Student: The target is a 4Fe-4S binding domain protein from Selenomonadaceae, with this sequence: MKPHQLGFQIDLSRCIGCHACVNACNHKHAGIHTVFRHLKTVKDSHDCLTLACNHCAAPECIRVCPSHCYSKLRNGIVIHHSTACTGCGRCVGACPFHAPRLLPQTKKVDKCDLCWDRLQQDLPPACVNACLMGALRLVDMRTVPPDLRQMADSYAMTTFTRPSICILPAQPTTCFWRTEEHHDHN

The starting minibinder is: DLEEKLEPLVIAAFKEIKASIKSDEEKAQKRLETFIRLLARYLGEDEEKVREIIIRIMRRHRRLLQ

The predicted pose of the binder on its target:
């Protein structure tokens, strides 16, 4: 398999908010007291959106790092190499998702690496593996239809970095011809 | 109605699993996998259909998992 731009598909209709993906990420990265993956409540709804680094096509973290600690792999994964990291925090501030985290134990930055070590062993990312409801999946963004990428805009996600995320809505709001709650909200 | 009959069972299963989700995530995953597999066998249904039922129930009871 030669994926070009790996990312996450998140199906809001399947997410129950159980935090299994968050906890799996924390256990995989044992020895880190920060959470790389977290759940966000979708505005004006009860849906949960699981988020981590979006491994952007135009990553701000790479652009701003004065120590050149970042690389983008051929499969699209953005990797932080901590050896030269000074902990300056420029990438934390420049990332519109604040995905890089300054770790108190090391005084260096770290973030989601898409579990690259697991992928090299043909294993899914820990968060994907933990999601038994099928809400969180690994995808190649080249295969994602443009309209599904546009749905990320509908969830008020910044797109100037071209984040590698695809969000499937909990209900097709464009397909509802009437309010199913009750008629008073028409 | 299958979903209505299963609702108390699903809620009870997630209350039990909730405590281990943070502290022993692999055990919680295994328990949930086993629950889905056994329920599918008992009902004579696909595991995917059982997951869809669980999703609908637990989306109505999201506060349980807070």
């Amino acid at each position: 398999m030669k994926p070009h731009q790996l990312g996450f598909q998140i199906d809001l209709s399947r997410c129950i908010g159980c935090h299994a993906c968050v906890n799996a990420c924390n256990h995989k990265h044992a020895g880190i007291h920060t959470v790389f993956r977290h759940l966000k409540t979708v505005k004006d709804s009860h849906d949960c959106l699981t988020l981590a680094c979006n491994h952007c096509a135009a990553p701000e973290c790479i652009r701003v790092c004065p120590s050149h600690c970042y690389s983008k792999l051929r499969n699209g994964i953005v990797i932080h190499h901590s050896t030269a990291c000074t902990g300056c925090g420029r990438c934390v501030g420049a990332c519109p998702f604040h995905a890089p985290r300054l770790l108190p134990q090391t005084k260096k930055v770290d973030k989601c690496d898409l579990c690259w070590d697991r992928l090299q062993q043909d294993l899914p990312p820990a968060c994907v593996n933990a999601c038994l409801m099928g809400a969180l999946r690994l995808v190649d963004m080249r295969t994602v239809p443009p309209d599904l990428r546009q749905m990320a805009d509908s969830y008020a996600m910044t797109t100037f970095t071209r984040p590698s995320i695809c969000i499937l809505p909990a209900q097709p709001t464009t397909c509802f011809w009437r309010t199913e709650e009750h008629h008073d909200h028409n | 109605d299958l979903e209505e009959k299963l609702e108390p069972l699903v809620i009870a299963a997630f209350k039990e699993i909730k405590a281990s989700i943070k502290s022993d995530e692999e055990k919680a995953q295994k328990r949930l996998e086993t629950f889905i597999r056994l329920l599918a066998r008992y009902l004579g249904e696909d595991e995917e259909k059982v997951r869809e039922i669980i999703i609908r129930i637990m989306r109505r009871h999201r506060r349980l998992l807070q």

Tutor: All structures and binding outcomes here are predictions from a modelled interface, not measurements.

Student: If the starting design acquires Q29L+E48Y, which way does binding move?

Tutor: Downward, the predictions say, so the start remains our baseline. Binder Gln29, in helix 2, rests against target Ala130, while Glu48, in helix 3, forms a salt bridge with target Arg14. Tyrosine cannot supply that negative charge, but the variant has no reliable pose, and either mutation could be responsible.

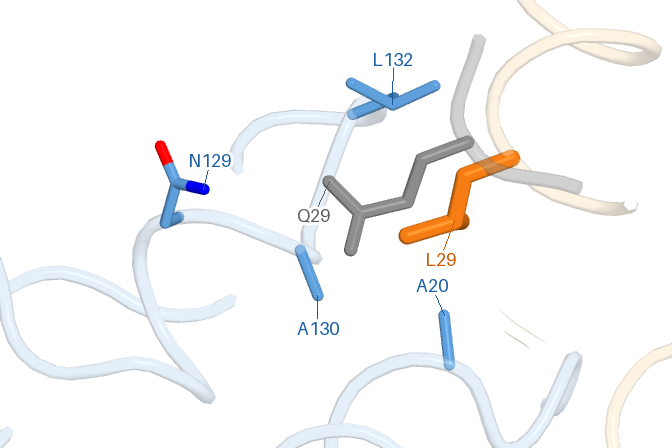
Q29L near target Asn129, Ala130 and Leu132, with the old side chain gray, the new one orange and target residues blue. In every panel, a dashed line is a polar contact in that particular model; the text goes by what most predictions agree on, which may be fewer bonds.

Student: If we swap in E33F+R59W, does the binder hold on any differently?

Tutor: Yes, it is predicted to lose much of its hold. Binder Glu33, in helix 2, lies against target Leu132. Binder Arg59, in helix 3, hydrogen-bonds to the backbone of target Leu12 and Cys15, touches Ser13 and pairs with Asp47. Tryptophan probably cannot sustain that network, though this step changes both positions and yields no trustworthy pose.

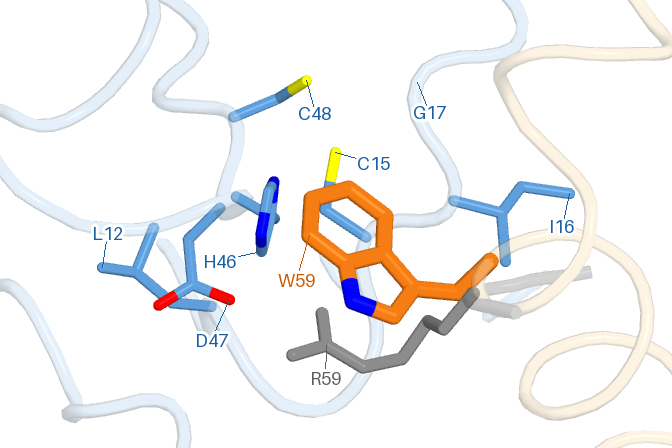
R59W, laid onto the earlier pose, near target Leu12, Cys15 and Asp47.

Student: Does R59S alone enhance binding?

Tutor: No, it sharply reduces predicted binding, which shows that binder Arg59 matters by itself. The new contacts are uncertain, but serine is uncharged and presumably too short to link the target's backbone with its Asp47.

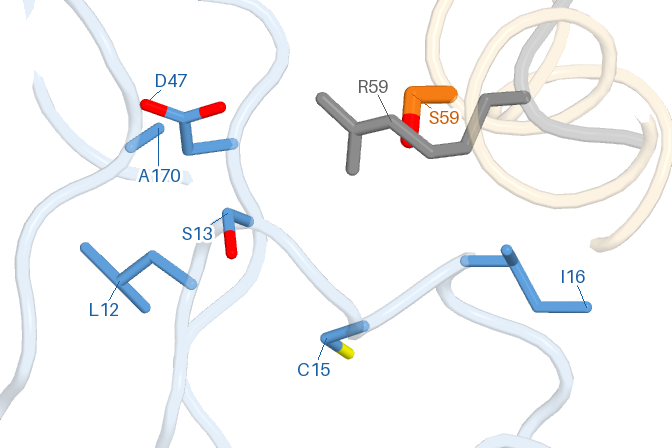
R59S near target Leu12, Ser13, Cys15 and Asp47.

Student: Is L32D a favourable mutation?

Tutor: No, it is computed to be unfavourable. Binder Leu32, in helix 2, sits against target Leu132. Aspartate keeps that contact, but a charge is probably a poor partner for a hydrocarbon side chain. Binder Glu25 also loses contact with target Asn23 and Ala24, while binder Ser23 gains a backbone hydrogen bond to target His27.

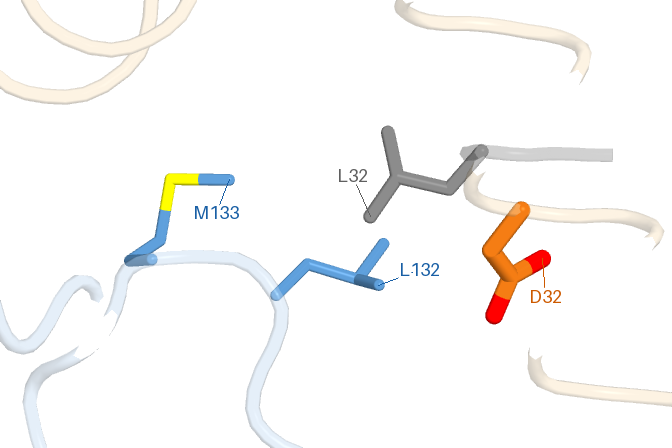
L32D beside target Leu132 and Met133.

Student: Does binding survive I55H intact?

Tutor: No, it is predicted to weaken greatly. Binder Ile55, in helix 3, nestles among target Arg14, Ile16 and Met133. The variant cannot be placed with confidence, but a flat, polar ring may fit this largely greasy patch badly.

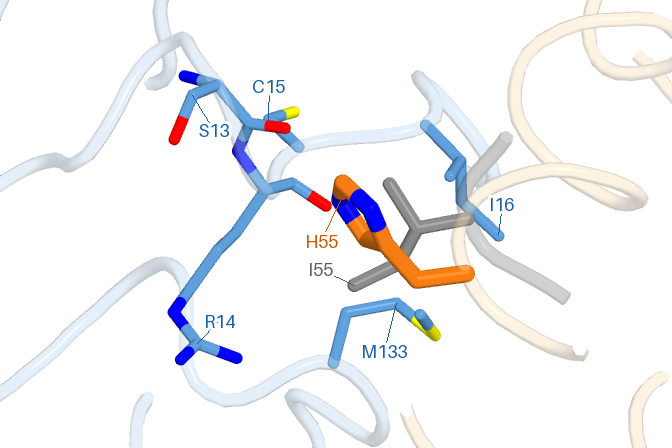
I55H near target Arg14, Ile16 and Met133.

Student: Where would binding go if the baseline acquired I55Q?

Tutor: Steeply downward, according to the model, again without a dependable pose. Glutamine is more flexible than histidine, yet it also fails here. Both may lack the nonpolar surface that isoleucine offers target Ile16 and Met133.

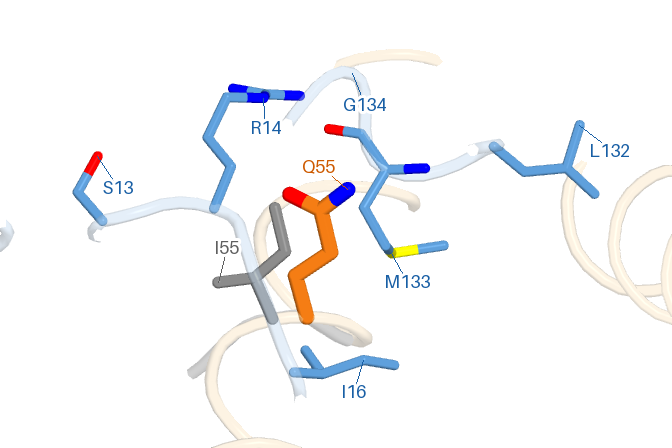
I55Q, laid onto the earlier pose, near target Arg14, Ile16 and Met133.

Student: Does the binder hold on differently with Q29L+I55L?

Tutor: Yes, its predicted hold is far weaker, and its placement is unresolved. Leucine keeps binder position 55 hydrophobic, so isoleucine's particular branching may matter too. That is tentative, because Q29L also alters the residue facing target Ala130.

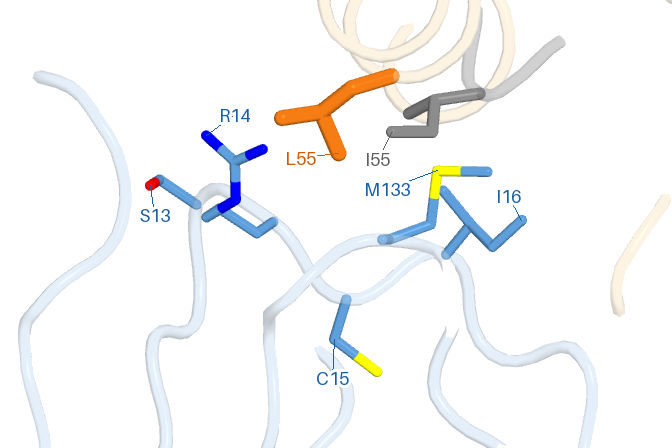
I55L near target Arg14, Ile16 and Met133.

Student: Does Q29Y+E48A enhance binding?

Tutor: No, modelled binding falls a long way. Alanine removes the charge that pairs with target Arg14, and tyrosine adds bulk where glutamine meets target Ala130. With no credible pose and neither mutation tried alone, the cause stays open.

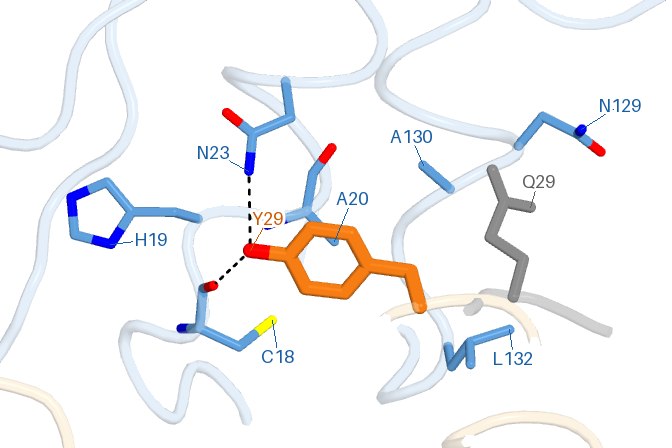
Q29Y near target Asn129, Ala130 and Leu132.

Student: Is Q29R+L65F favourable for binding?

Tutor: Yes, it is predicted to be favourable, and it becomes the baseline. Binder Arg29 trades glutamine's contact with target Ala130 for a hydrogen bond to the backbone of Asn129. Binder Phe65, late in helix 3, covers target Ile16, Gly17 and Cys18 as leucine does, perhaps more fully with its broad ring.

Elsewhere, binder Phe14 gains contact with target Met133, and binder Ile21 with target Ala20 and Leu132. Binder Ile54 leaves target Met133, and binder Arg59 loses its bond to target Cys15. Neither mutation can take the credit alone.

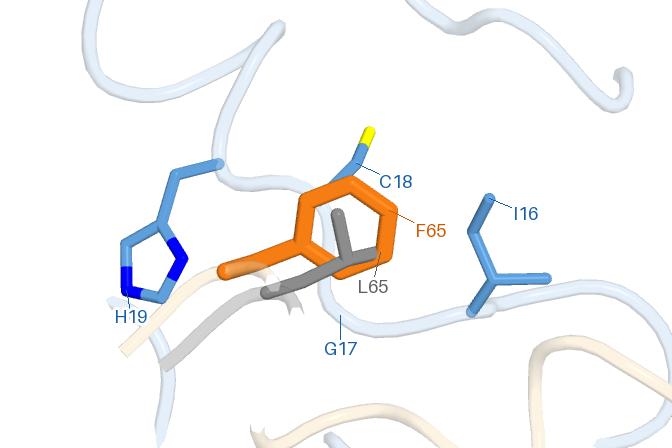
L65F beside target Ile16, Gly17 and Cys18.

Student: Does binding survive R59L on this baseline?

Tutor: No, it is expected to weaken severely. Here binder Arg59 leans on target Ile16 and forms a salt bridge with Asp47. Leucine's contacts are unclear, but it cannot pair with a charge, so hydrophobic contact alone seems insufficient.

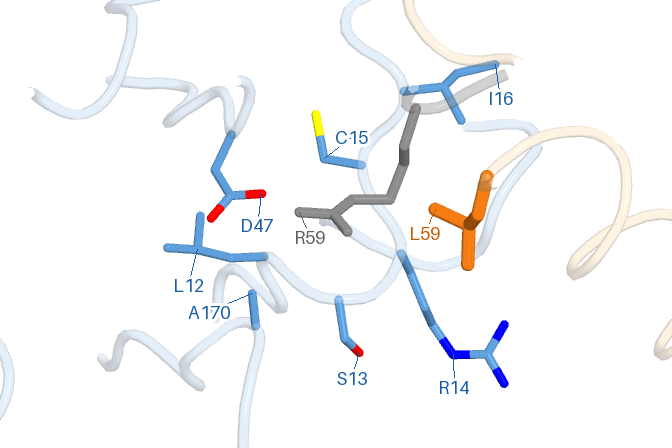
R59L near target Ile16 and Asp47.

Student: Suppose the baseline acquires A28S. Which way does binding move?

Tutor: Far downward in the prediction, with no settled pose. Binder Ala28, in helix 2, only grazes target Leu132, and serine adds just a hydroxyl. The contacts do not explain so large a loss.

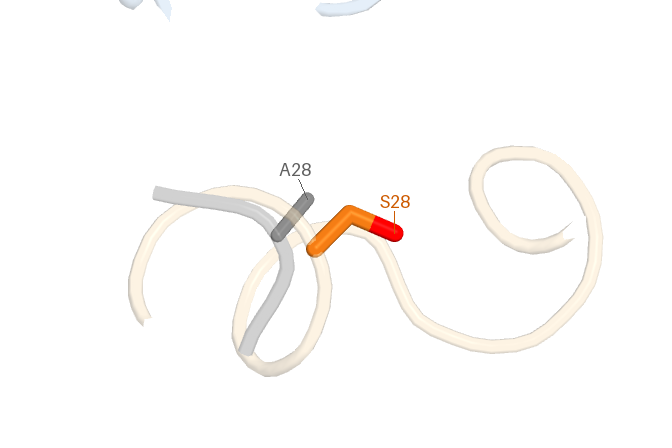
A28S, with no target residue close enough to be drawn.

Student: If we swap in I21L, does the hold change?

Tutor: Not really; predicted binding is about the same, and the baseline keeps Ile21. Both residues, in binder helix 1, touch target Cys18 and Ala20 and make a backbone hydrogen bond to Asn23, which may explain the tolerance. Leucine gives up target Leu132, while binder Arg62 exchanges contact with target Thr41 for Ile16.

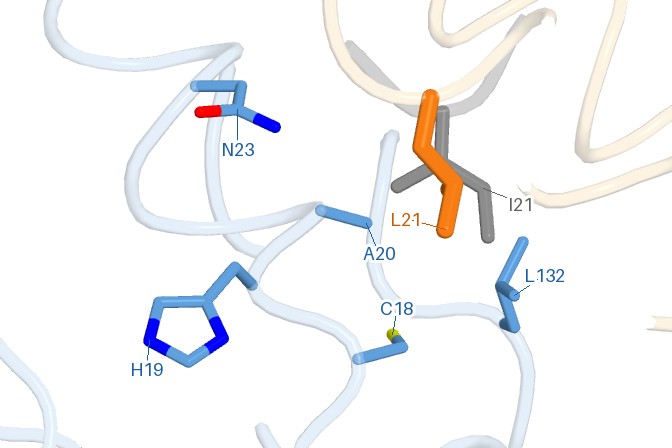
I21L near target Cys18, Ala20, Asn23 and Leu132.

Student: Does S23K enhance binding?

Tutor: No, computed binding is essentially unaltered, so Ser23 stays. At this position in binder helix 1, serine and lysine both merely brush target His27. The added length and charge apparently find no partner.

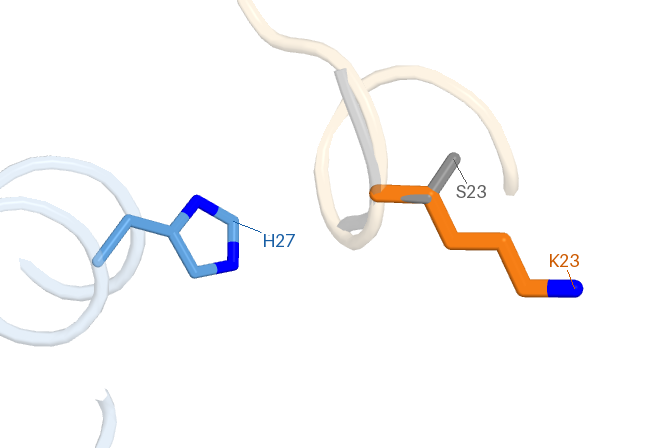
S23K near target His27.

Student: Would you call E48N+R59F favourable?

Tutor: No, the prediction is unfavourable. Both salt bridges go: binder Asn48 has no lasting target contact, and Phe59 lies against target Leu12, Ser13 and Arg14 instead of pairing with Asp47. Binder Arg51 also loses its hydrogen bond to the backbone of target Leu132. New contacts, including a salt bridge from binder Glu52 to target Arg14, seem not to compensate.

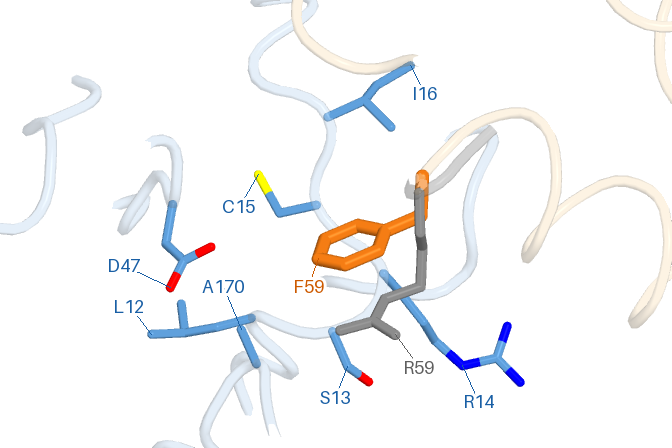
R59F, with the old binder laid onto the new pose, near target Leu12, Ser13, Arg14 and Asp47.

Student: Does binding come through R62Q intact?

Tutor: Yes, and it is predicted to improve, so R62Q joins the baseline. Binder Arg62, in helix 3, touches target Thr41 and Cys48 and hydrogen-bonds to the backbone of Ser45. Glutamine instead settles against target Ile16 and His46, bonding to the His46 backbone, and binder Arg59 regains its bond to target Cys15. The shorter, neutral amide appears to fit better between these target loops.

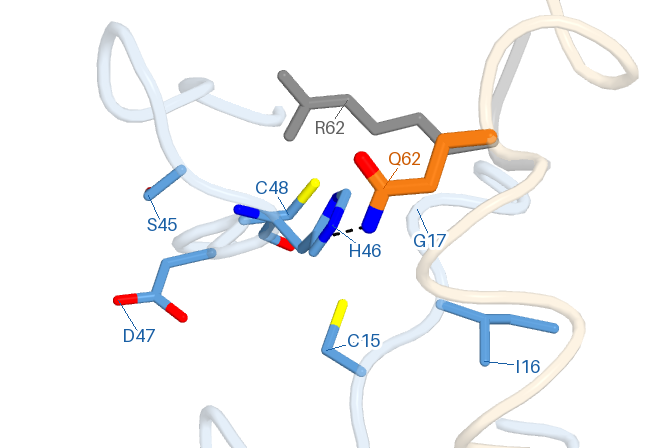
R62Q near target Ile16, Ser45, His46 and Cys48.

Student: Which direction would binding take with I21E+F65L?

Tutor: Sharply downward, as modelled, and the pose shifts. Binder Glu21 touches and hydrogen-bonds to target Asn23 but gives up isoleucine's contacts with target Cys18, Ala20 and Leu132. Binder Leu65 has no stable contact, although it reaches the target in the starting design. Lost hydrophobic contact at both sites is a plausible cause, but their shares cannot be separated.

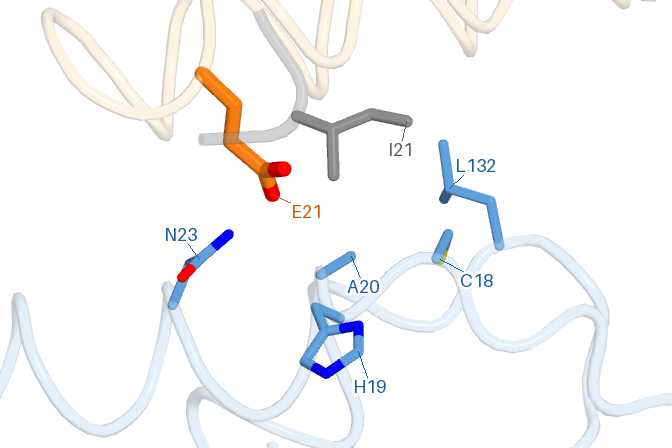
I21E near target Cys18, Ala20, Asn23 and Leu132.

Student: With R60T+Q62Y swapped in, does the binder hold on differently?

Tutor: Yes, it is expected to hold far less well. Binder Arg60, in helix 3, only skims target His46, and threonine makes no consistent contact. Binder Tyr62 touches and hydrogen-bonds to target His46, but lacks glutamine's bond to that backbone and its contact with target Ile16. Binder Ile21 also loses target Leu132. The ring may be too bulky between the loops, though R60T could contribute.

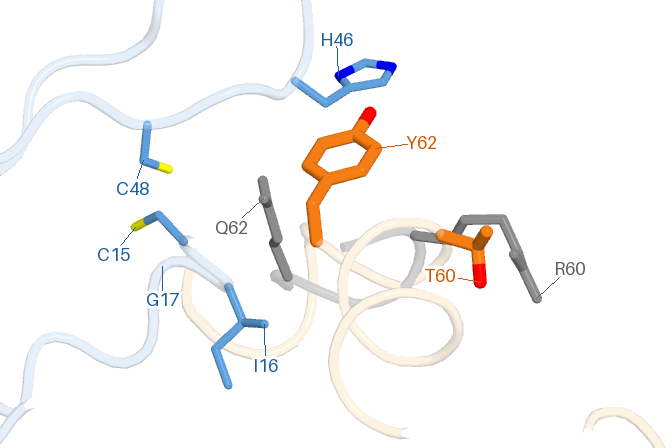
R60T+Q62Y near target Ile16, His46 and Cys48.

Student: Does E25P enhance binding?

Tutor: Yes, it enhances predicted binding and enters the baseline. Binder Glu25, in helix 2, touches target Ala24 and Ala130 and hydrogen-bonds to His27 and the Ala24 backbone. Proline gives up those bonds and sits against target Ala20, Asn23 and Ala24. Its compact ring probably suits these small alanines, and proline is often tolerated at the start of a helix. Binder Arg29 also adds a hydrogen bond to target Asn129, and binder Ile54 returns to target Met133.

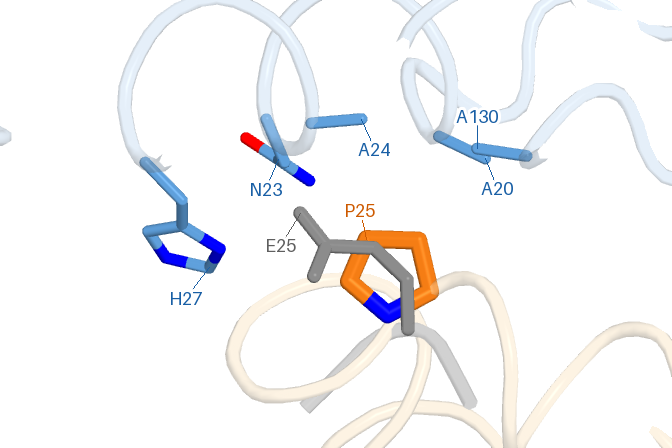
E25P near target Ala20, Asn23, Ala24 and His27.

Student: Which design is best overall?

Tutor: The one carrying E25P+Q29R+R62Q+L65F, which has a confidently modelled interface and is predicted to bind far better than the start. Its sequence is: DLEEKLEPLVIAAFKEIKASIKSDPEKARKRLETFIRLLARYLGEDEEKVREIIIRIMRRHQRLFQ

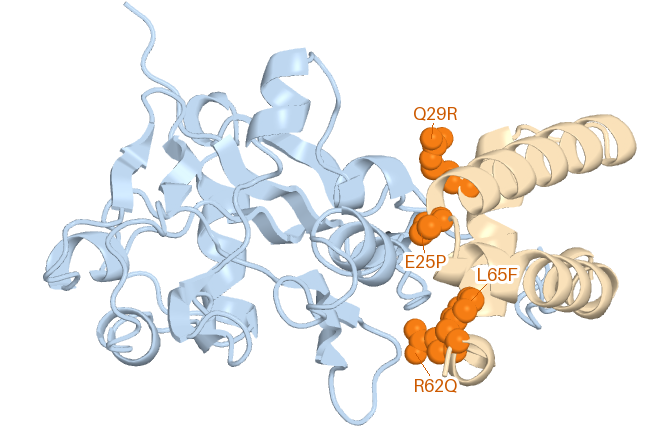
The final complex, with the target pale blue, the binder pale orange and the side chains that differ from the start as orange spheres.

Student: What does this target want from a binder?

Tutor: The predictions favour hydrophobic cover for target Ile16, Leu132 and Met133, supplied by binder Phe14, Ile21, Leu32, Ile54, Ile55, Met58 and Phe65. Binder position 21 accepts leucine, whereas every variant replacing Ile55 fares far worse. Beside this patch, compact binder Pro25 suits the target helix bearing Ala20 and Ala24.

They also favour specific polar partners: binder Arg59 for target Asp47 and the backbone of Leu12 and Cys15, and binder Gln62 for the backbone of target Ile16 and His46. Binder Arg29 bonds to target Asn129, though its benefit appears only jointly with Phe65. Binder Glu48 looks worth keeping opposite target Arg14, but is never changed alone.

On the binder, the predictions argue against replacing Arg59, putting polar residues at 55, aspartate at 32 or serine at 28. Less certainly, since each comes with another mutation, they disfavour glutamate at 21, leucine or tyrosine at 29, and tyrosine at 62.